Changing an antibody Fv against a GIY-YIG domain-containing protein

The target is a GIY-YIG domain-containing protein from the Microgenomates group, possibly one domain of it: MSWYLYITRCADGSLYTGITKNLVRRIREHNTDNKLGAKSLRYRRPVALAYYESFATQSEAARREKSIKRWTRKYKLKLIEGFILKNSC

The starting binder is an antibody Fv: VH: QVQLEQSGAEVKKPGSSVKVSCKASGPTSTVNIVSWVRQAPGQGLEWMGRIIPKKGKTNYAQKFQGRVTFTADKSTATSYMELRSLKSEDTAVYYCARQGDDSVILGLDVWGLGTTVTVSS VL: DIVMTQSPLSLPVIPGEPASISCRSSQSLKLSKDLSGLDWYLQKPGQSPQLLIYLSSLHASGVPDRFSGSGSGTDFTLTISRVEAEDVGVYYCLQDAQKPPSTFGGGTKLEIK

Backbone model:
Amino acid sequence: MSWYLYITRCADGSLYTGITKNLVRRIREHNTDNKLGAKSLRYRRPVALAYYESFATQSEAARREKSIKRWTRKYKLKLIEGFILKNSC
Amino acid sequence: QVQLEQSGAEVKKPGSSVKVSCKASGPTSTVNIVSWVRQAPGQGLEWMGRIIPKKGKTNYAQKFQGRVTFTADKSTATSYMELRSLKSEDTAVYYCARQGDDSVILGLDVWGLGTTVTVSS
Amino acid sequence: DIVMTQSPLSLPVIPGEPASISCRSSQSLKLSKDLSGLDWYLQKPGQSPQLLIYLSSLHASGVPDRFSGSGSGTDFTLTISRVEAEDVGVYYCLQDAQKPPSTFGGGTKLEIK
């Protein structure tokens, strides 16, 4: 059973980092559900999935989340770039 | 917002070549993957290949291998598709489409309007 | 090359009724437990294709909630809960698995009856 760290890109171009067990459900919640979605994303919709990593445990995903949240926007964009280019080769 | 501007319609004779341009306008991008897709009259979409301009890498569908070349000019944000040894079966609308332009969307989210290429004797 | 098979080829519908379009791949498109490398596109009459669904289930920007993508592995469905007149056109699936080439399905023409 996998946990995910993920990054979304919001309508205003900002980046949001989170963790979940289910990417599709969570992205839909952020886009459509004012109770279950993150409050900070309510006015930045739509959000789109830009990046994910799989982990075996919630603790591993949470550690990665804390690390990435401290990164500059430039570093997060480099992470996303590497992910997109790797999947394209 | 990125837009893709394609060169105008072309009429070609069999055996000749065509080169279609696709210029991106809007913010400059660190990631840009350009795909080429064609559609013959009354037919479905056909993936021709893609180019990753930053890496200079191309992937072509086997049907076009050896007949098609994709290039890109980063200074003008323009990609090119050249199809050689044209046959009547190459009559189609040729689209460029983009993936991953600072974009978080992994699908082909921006499309050009298409370039009609007619191959007739 | 991964073969993509769409059905039906033509789908006449009455406005307000649901529609379902099937896409099957010759190989698994699974990327994770939640995501598969399968997109859905709509080409309205006289227009360029537009992205509706990416990674099997995620909505592209501006896509109405009446569209949903489901399925995993080799079997995928695009569902329109209530067809509107503006939904007319040809629907294509595209596999974008990790290895080129990508391949389109043959298309499903949705029309108002």
């Amino acid at each position: 059973m996998s946990w995910y760290l993920y990054i979304t890109r919001c309508a205003d171009g900002s980046l949001y980092t989170g963790i979940t067990k289910n990417l599709v459900r969570r992205i839909r919640e952020h886009n459509t559900d004012n109770k279950l979605g993150a409050k900070s994303l309510r006015y930045r919709r739509p959000v789109a999935l830009a990046y994910y990593e799989s982990f075996a445990t919630q603790s591993e995903a949470a550690r990665r989340e804390k690390s990435i949240k401290r990164w500059t926007r430039k570093y997060k964009l480099k992470l996303i770039e590497g992910f997109i280019l790797k999947n394209s080769c | 917002q990125v837009q893709l501007e394609q060169s105008g319609a072309e009429v070609k004779k069999p055996g000749s070549s065509v080169k279609v341009s696709c210029k991106a306008s809007g913010p400059t991008s660190t990631v840009n993957i350009v795909s080429w897709v064609r559609q013959a009259p009354g037919q479905g979409l056909e993936w021709m290949g893609r180019i990753i301009p930053k890496k200079g890498k191309t992937n072509y569908a086997q049907k076009f291998q050896g007949r098609v070349t994709f290039t890109a000019d980063k200074s003008t944000a323009t990609s090119y598709m050249e199809l050689r040894s044209l046959k009547s079966e190459d009559t189609a609308v040729y689209y460029c489409a983009r993936q991953g332009d600072d974009s978080v969307i992994l699908g082909l989210d921006v499309w050009g309007l298409g370039t009609t290429v007619t191959v007739s004797s | 090359d991964i073969v993509m098979t769409q059905s039906p080829l033509s789908l006449p519908v009455i406005p307000g009724e649901p529609a379902s379009i099937s896409c099957r791949s010759s190989q698994s498109l699974k990327l994770s437990k939640d995501l598969s490398g399968l997109d859905w596109y709509l080409q309205k009459p006289g227009q360029s294709p537009q992205l509706l669904i990416y990674l099997s289930s995620l909505h592209a920007s501006g896509v109405p909630d009446r569209f949903s993508g489901s399925g995993s592995g080799t079997d995928f469905t695009l569902t329109i809960s209530r067809v509107e007149a503006e939904d007319v056109g040809v629907y294509y699936c595209l596999q974008d698995a990790q290895k080129p080439p990508s391949t389109f399905g043959g298309g499903t023409k949705l029309e108002i009856k």

The site includes a strand surface (Tyr4, Arg9 and Leu49 to Tyr52), a helix carrying Leu23, Val24 and Ile27, and a C-terminal stretch from Leu77 to Cys89. The light chain meets Tyr4, Leu49, Tyr52 and the Leu23 helix, while the heavy chain reaches Arg9, Ala48, Glu81, Leu85 and Ser88. Binder residues are labelled heavy or light and numbered sequentially along each chain; all others are the target's.

Nothing here has been assayed, and every structure and effect on binding is a model's prediction. Each variant is built on, and compared with, the baseline, the best design so far.

Which binds more tightly, the heavy Ser103Asp/Leu106Trp variant or the baseline? Prediction: the baseline, by far. In CDR-H3, heavy Ser103 only grazes Arg9 and Ile84, and heavy Leu106 has no steady partner. The variant cannot be placed reliably on the target, so the added charge and the added bulk both remain suspects.

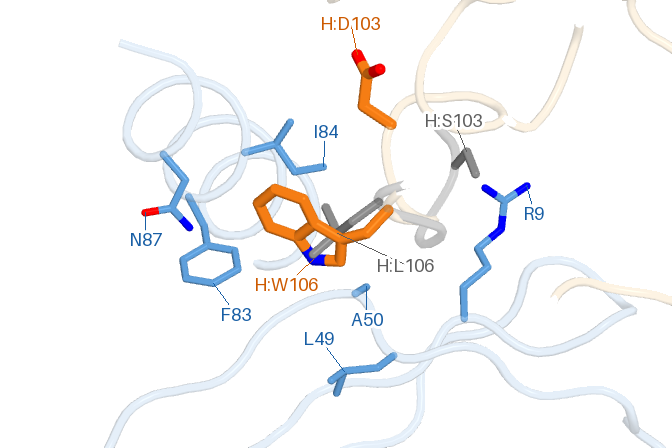
Heavy Ser103Asp/Leu106Trp near Arg9, Leu49, Phe83 and Ile84, with old side chains gray, new ones orange and target residues blue. Dashes in these pictures mark polar contacts in a single prediction; the description keeps to bonds found in a majority of the models.

Is binding lost with heavy Ile105Arg and light Leu58Glu? Prediction: yes, it declines sharply. Heavy Ile105 brushes Leu49, and light Leu58 in CDR-L2 rests against Val24, Ile27 and Leu49. No dependable pose emerges. Both changes bring charge to nonpolar surface, a plausible cost.

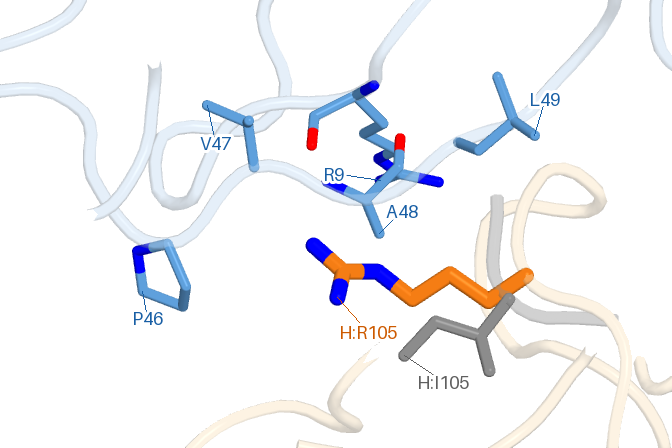
Heavy Ile105Arg, laid onto the baseline pose, near Arg9, Ala48 and Leu49.

Would light Tyr54Thr be a step backward? Prediction: yes, a large one. This framework tyrosine hydrogen-bonds to the backbone of Leu49. Threonine keeps a hydroxyl but probably lacks the ring's reach and bulk, and the variant finds no clear position.

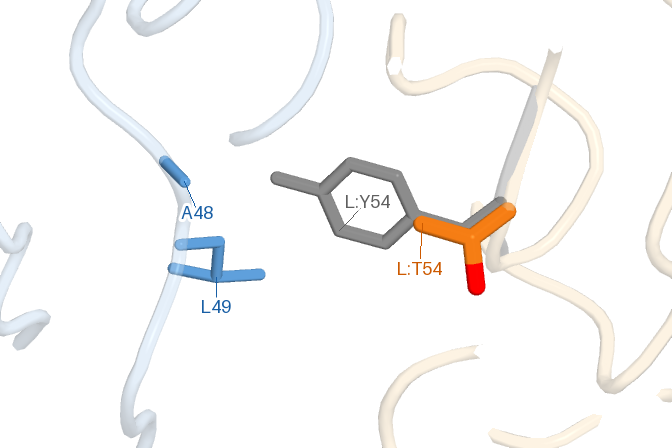
Light Tyr54Thr, laid onto the baseline pose, beside Ala48 and Leu49.

Relative to the baseline, is light Ser57Asp a tighter or a looser binder? Prediction: much looser. The small CDR-L2 serine lies against Val24. The variant's pose is uncertain, but a carboxylate there would probably shed water without gaining a polar partner.

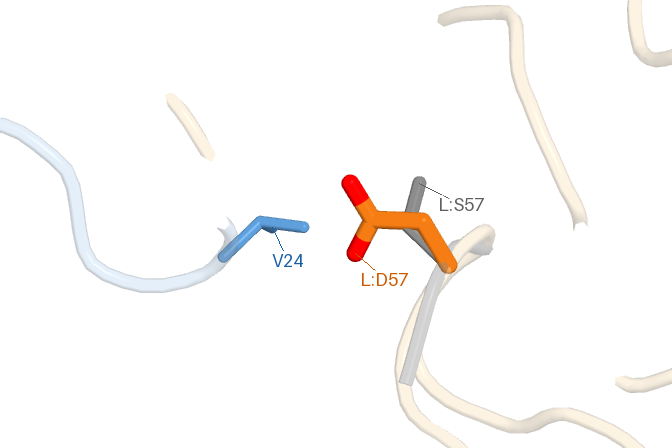
Light Ser57Asp, laid onto the baseline pose, beside Val24.

Compare light Leu31Phe with the baseline: which holds the target better? Prediction: the baseline, by a wide margin. This CDR-L1 leucine hardly reaches Tyr52. A ring might seem to offer stacking, yet no reliable complex results, and so faint a contact does not explain the loss.

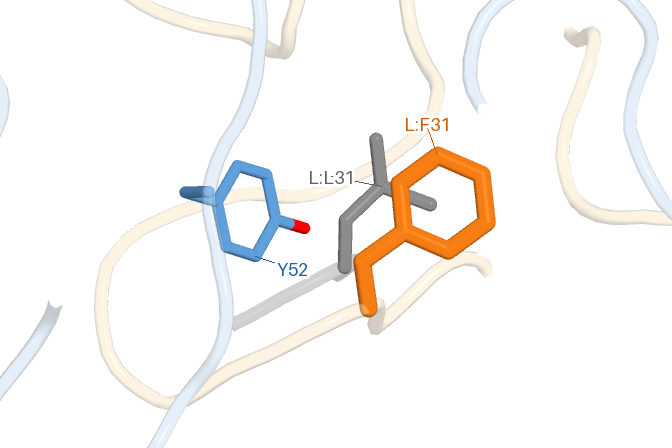
Light Leu31Phe near Tyr52.

Does binding suffer with heavy Val104Ala and light Asp34Gln? Prediction: yes, it declines. Heavy Val104 sits against Arg9 and Ala48, while light Asp34 touches Tyr4 and Asn22 and hydrogen-bonds to the Leu23 backbone. One side chain shrinks and the other lengthens, but without a trustworthy pose their effects cannot be separated.

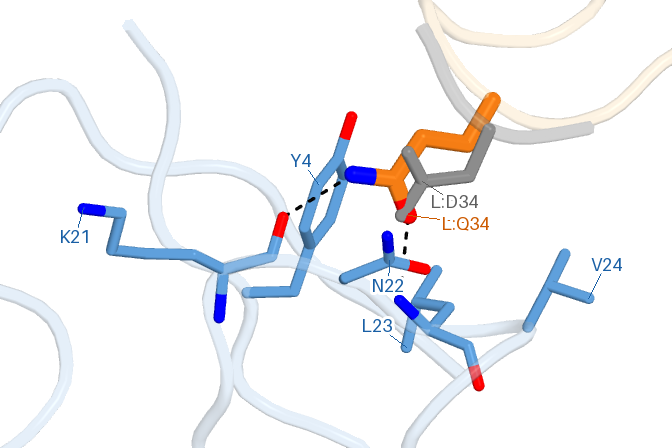
Light Asp34Gln among Tyr4, Lys21, Asn22 and Leu23.

Would heavy Val31Phe/Leu106Ile with light Asp34Trp/Leu35Val set the binder back? Prediction: yes, binding worsens greatly. Heavy Val31 touches Glu81, heavy Leu106 has no steady contact, and light Leu35 nestles against Leu23 and Tyr52. Tryptophan replaces light Asp34's backbone-binding carboxylate with a large ring. Crowding or lost packing could be responsible; the pose is unresolved.

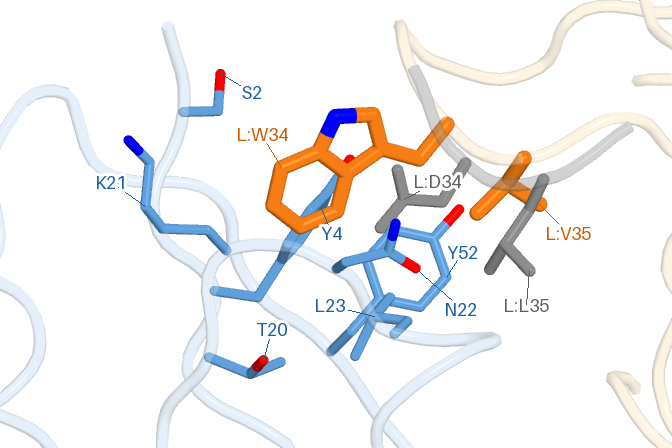
Light Asp34Trp/Leu35Val, laid onto the baseline pose, near Tyr4, Asn22, Leu23 and Tyr52.

Is light Ser32Tyr tighter or looser than the baseline? Prediction: far looser. The serine sits against Tyr4 and hydrogen-bonds to it. The variant has no convincing placement, perhaps because this part of CDR-L1 leaves too little room for a ring.

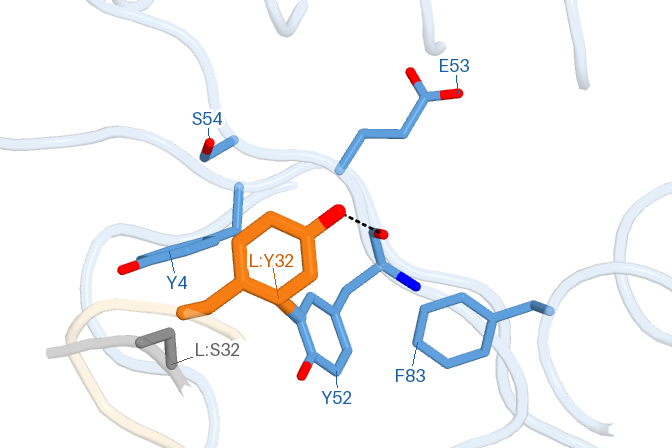
Light Ser32Tyr near Tyr4, Tyr52 and Phe83.

Which binds better, the baseline or heavy Arg50His/Lys57Leu with light Tyr54Leu/Leu58Tyr? Prediction: the baseline, by far. In CDR-H2, heavy Arg50 hydrogen-bonds to the Ser88 backbone, and heavy Lys57 has no steady partner. Histidine shortens the first, while the light changes trade ring and leucine around Leu49. With no reliable pose, no single change can be blamed.

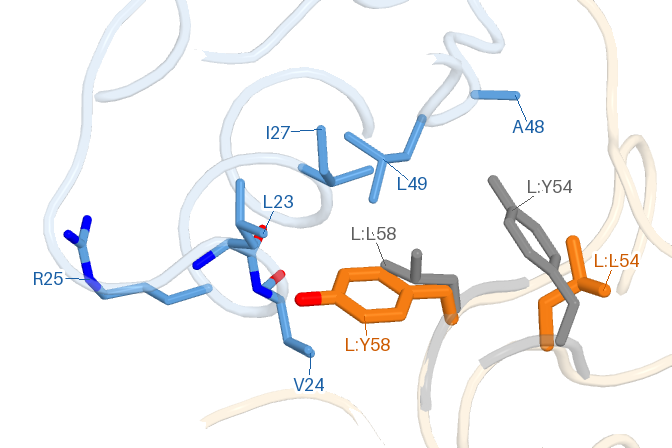
Light Tyr54Leu/Leu58Tyr, laid onto the baseline pose, near Val24, Ile27 and Leu49.

Is binding lost with light Ser32Asn/Lys33Asp? Prediction: no, it is gained, and this variant becomes the baseline. Light Asn32 still lies against Tyr4, without the serine's hydrogen bond. Light Asp33 keeps its backbone bond to Tyr4 but gives up the lysine's packing there and its bonds to the Ser2 and Lys21 backbones. Light Tyr54 also loses its bond to Leu49, so that bond alone seems not to explain the tyrosine's value. These losses do not account for the gain, though a negative charge may suit the neighborhood of Lys21.

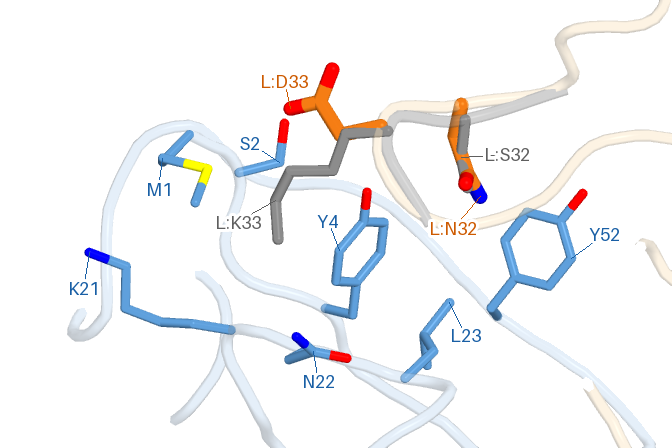
Light Ser32Asn/Lys33Asp near Ser2, Tyr4 and Lys21.

Would heavy Leu106Asn be a step backward? Prediction: no, a step forward, and it joins the baseline. Neither side chain contacts the target steadily. Heavy Lys54 stops packing against Glu81, and light Leu58 leaves Ile27 and Leu49, so contacts again offer no explanation. A polar residue may favor a useful CDR-H3 shape.

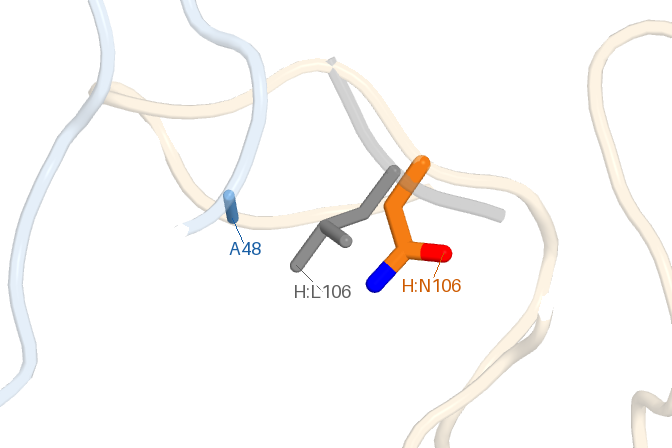
Heavy Leu106Asn near Ala48.

Does heavy Asp102Ser with light Lys99Gly bind more tightly or more loosely than the baseline? Prediction: more loosely. Heavy Asp102 skims Ile84, and the serine only brushes Arg9, Leu77, Ile80 and Ile84. Light position 99 in CDR-L3 has no steady contact either way. Light Tyr54 and Leu58 recover their contacts, but heavy Val104 leaves Arg9 and Ala48, which may outweigh that.

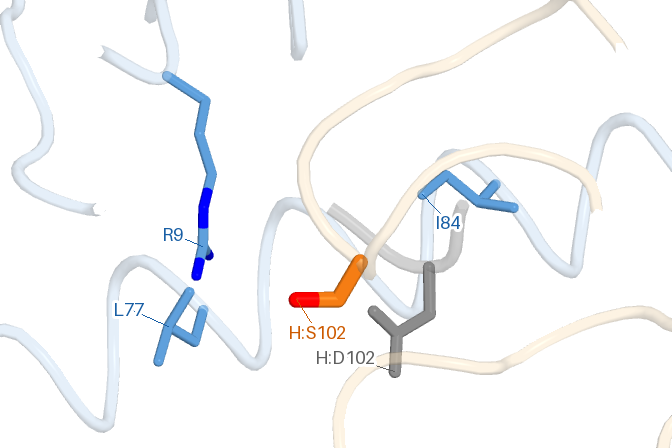
Heavy Asp102Ser near Arg9, Leu77 and Ile84.

Compare heavy Asp102Ser and light Gln98Pro with the baseline: which binds more tightly? Prediction: the baseline. The serine just reaches Arg9, and the proline, like the glutamine, only skims the target's tail. The same light contacts return, but heavy Val104 again loses its packing and heavy Ser103 loses a hydrogen bond the baseline makes to Arg9. CDR-H3 appears to shift unhelpfully in this combination.

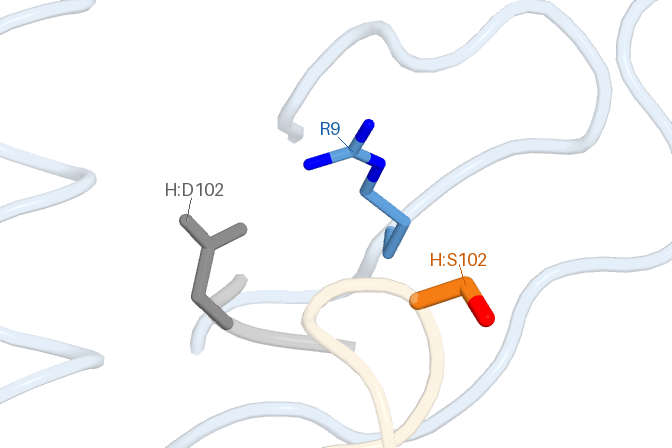
Heavy Asp102Ser beside Arg9, with the baseline binder laid onto the new pose.

Is binding lost with heavy Val104Ala alone? Prediction: yes, it falls steeply. The alanine meets Ile84 instead of Arg9 and Ala48. Heavy Ser103's bond to Arg9 goes, as does a backbone-to-backbone bond between heavy Ile105 and Leu49. New packing by heavy Lys54, heavy Asp102 and light Leu58 does not compensate. In this baseline, valine seems to hold the loop against the strand.

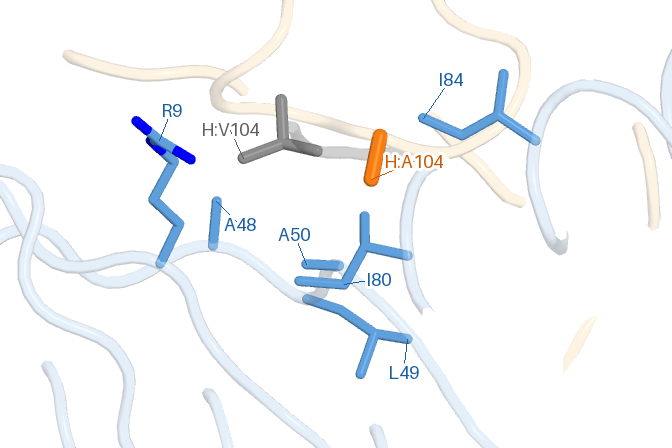
Heavy Val104Ala among Arg9, Ala48, Leu49 and Ile84.

Would heavy Asp102Asn be a step backward? Prediction: yes, binding worsens. Where aspartate grazes Ile84, asparagine lies against Glu81 and hydrogen-bonds to it, and light Leu58 regains Leu49. Added contacts do not explain a decline. Losing negative charge near Arg9 may matter in this setting.

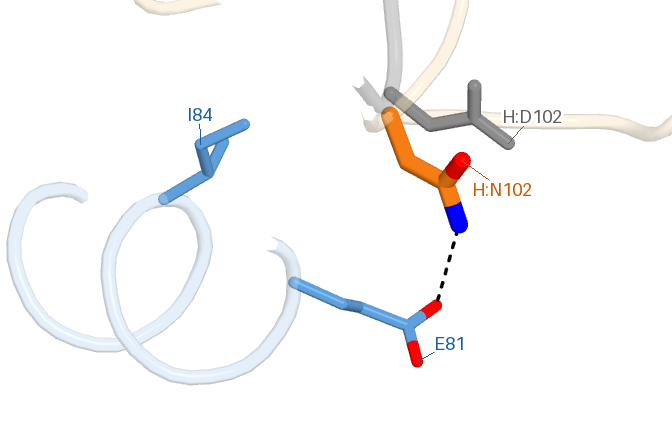
Heavy Asp102Asn near Glu81 and Ile84.

Relative to the baseline, is heavy Asp101Ile tighter or looser? Prediction: looser. The aspartate lies just within reach of Arg9, whereas isoleucine finds no steady partner. Heavy Lys54, heavy Asp102 and light Tyr54 gain contacts, but heavy Ser103 and Val104 both let go of Arg9, and the valine leaves Ala48. The acid may help keep the loop beside this arginine.

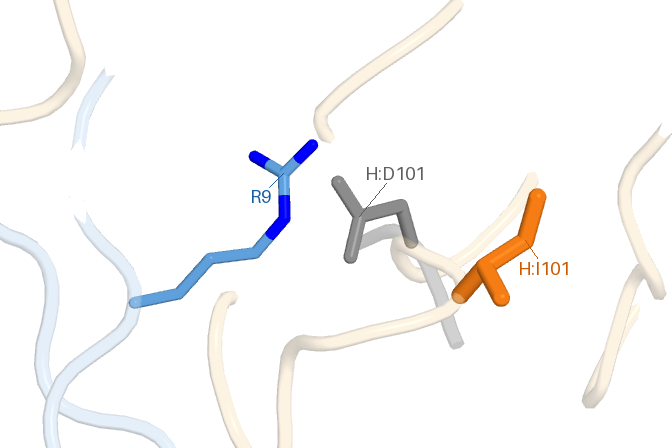
Heavy Asp101Ile near Arg9.

Which binds more tightly, the baseline or heavy Thr30Leu/Asp102Ser/Val104Ala with light Asp34Gln? Prediction: the variant, which becomes the baseline. In CDR-H1, heavy Thr30 has no steady contact, but leucine settles against nonpolar Leu77 and Ile80. Heavy Ser102 brushes Arg9 and Ala48, and heavy Ala104 now rests on Ala50. Light Gln34 stays against Tyr4 and Asn22, and its longer amide bonds to the backbone of Lys21 as well as Leu23. Light Tyr54 regains Leu49, light Leu58 regains Ile27, and heavy Lys54 packs against Glu81 again, while the bonds from heavy Ser103 to Arg9 and light Asp33 to Tyr4 disappear. The leucine is an appealing explanation, since the other changes all appear in losing variants, but it is never tested alone and the credit belongs to the combination.

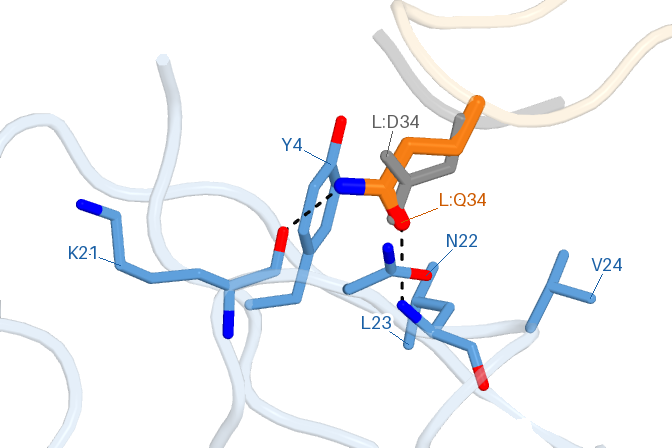
Light Asp34Gln beside Tyr4, Lys21, Asn22 and Leu23.

The best design carries heavy Thr30Leu/Asp102Ser/Val104Ala/Leu106Asn and light Ser32Asn/Lys33Asp/Asp34Gln. It is predicted to bind far better than the start, with a confidently modelled interface: VH: QVQLEQSGAEVKKPGSSVKVSCKASGPTSLVNIVSWVRQAPGQGLEWMGRIIPKKGKTNYAQKFQGRVTFTADKSTATSYMELRSLKSEDTAVYYCARQGDSSAINGLDVWGLGTTVTVSS VL: DIVMTQSPLSLPVIPGEPASISCRSSQSLKLNDQLSGLDWYLQKPGQSPQLLIYLSSLHASGVPDRFSGSGSGTDFTLTISRVEAEDVGVYYCLQDAQKPPSTFGGGTKLEIK

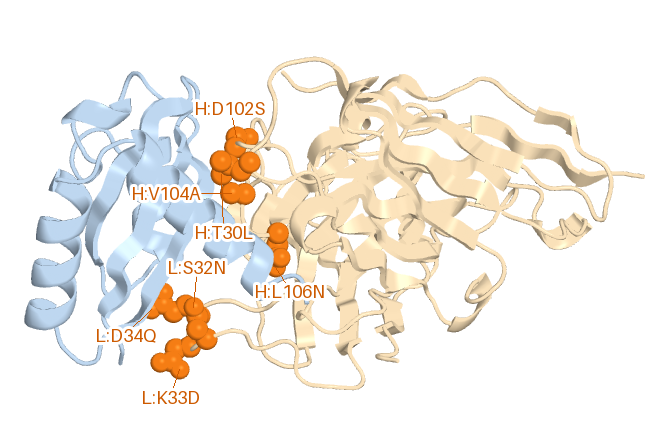
The final complex, with the target pale blue, the binder pale orange and the changed side chains as orange spheres.

The predictions favor nonpolar side chains over the target's nonpolar patches: heavy Leu30 on Leu77 and Ile80, heavy Val31 on Ile84 and Leu85, heavy Ile105 on Leu49, Ala50, Tyr52 and Phe83, light Leu35 on Leu23 and Tyr52, and light Leu58 on Val24, Ile27 and Leu49. Opposite charges complete the fit, with salt bridges from heavy Asp101 to Arg9 and heavy Lys54 to Glu81. Heavy Lys55 covers Leu85, and heavy Arg50 and Ile52 meet Ser88.

They also favor polar groups that reach exposed backbone, namely light Tyr54 at Leu49 and light Gln34 at Lys21 and Leu23. Compact polar residues suit light positions 32 and 57, and asparagine suits heavy 106.

They argue against new rings in CDR-L1, charges beside Val24 or Leu49, shortening light Tyr54 and making heavy 101 nonpolar. Heavy positions 102 and 104 depend on context: serine and alanine there appear in the best design, but also in variants predicted to bind worse, so they are best judged together with the changes around them.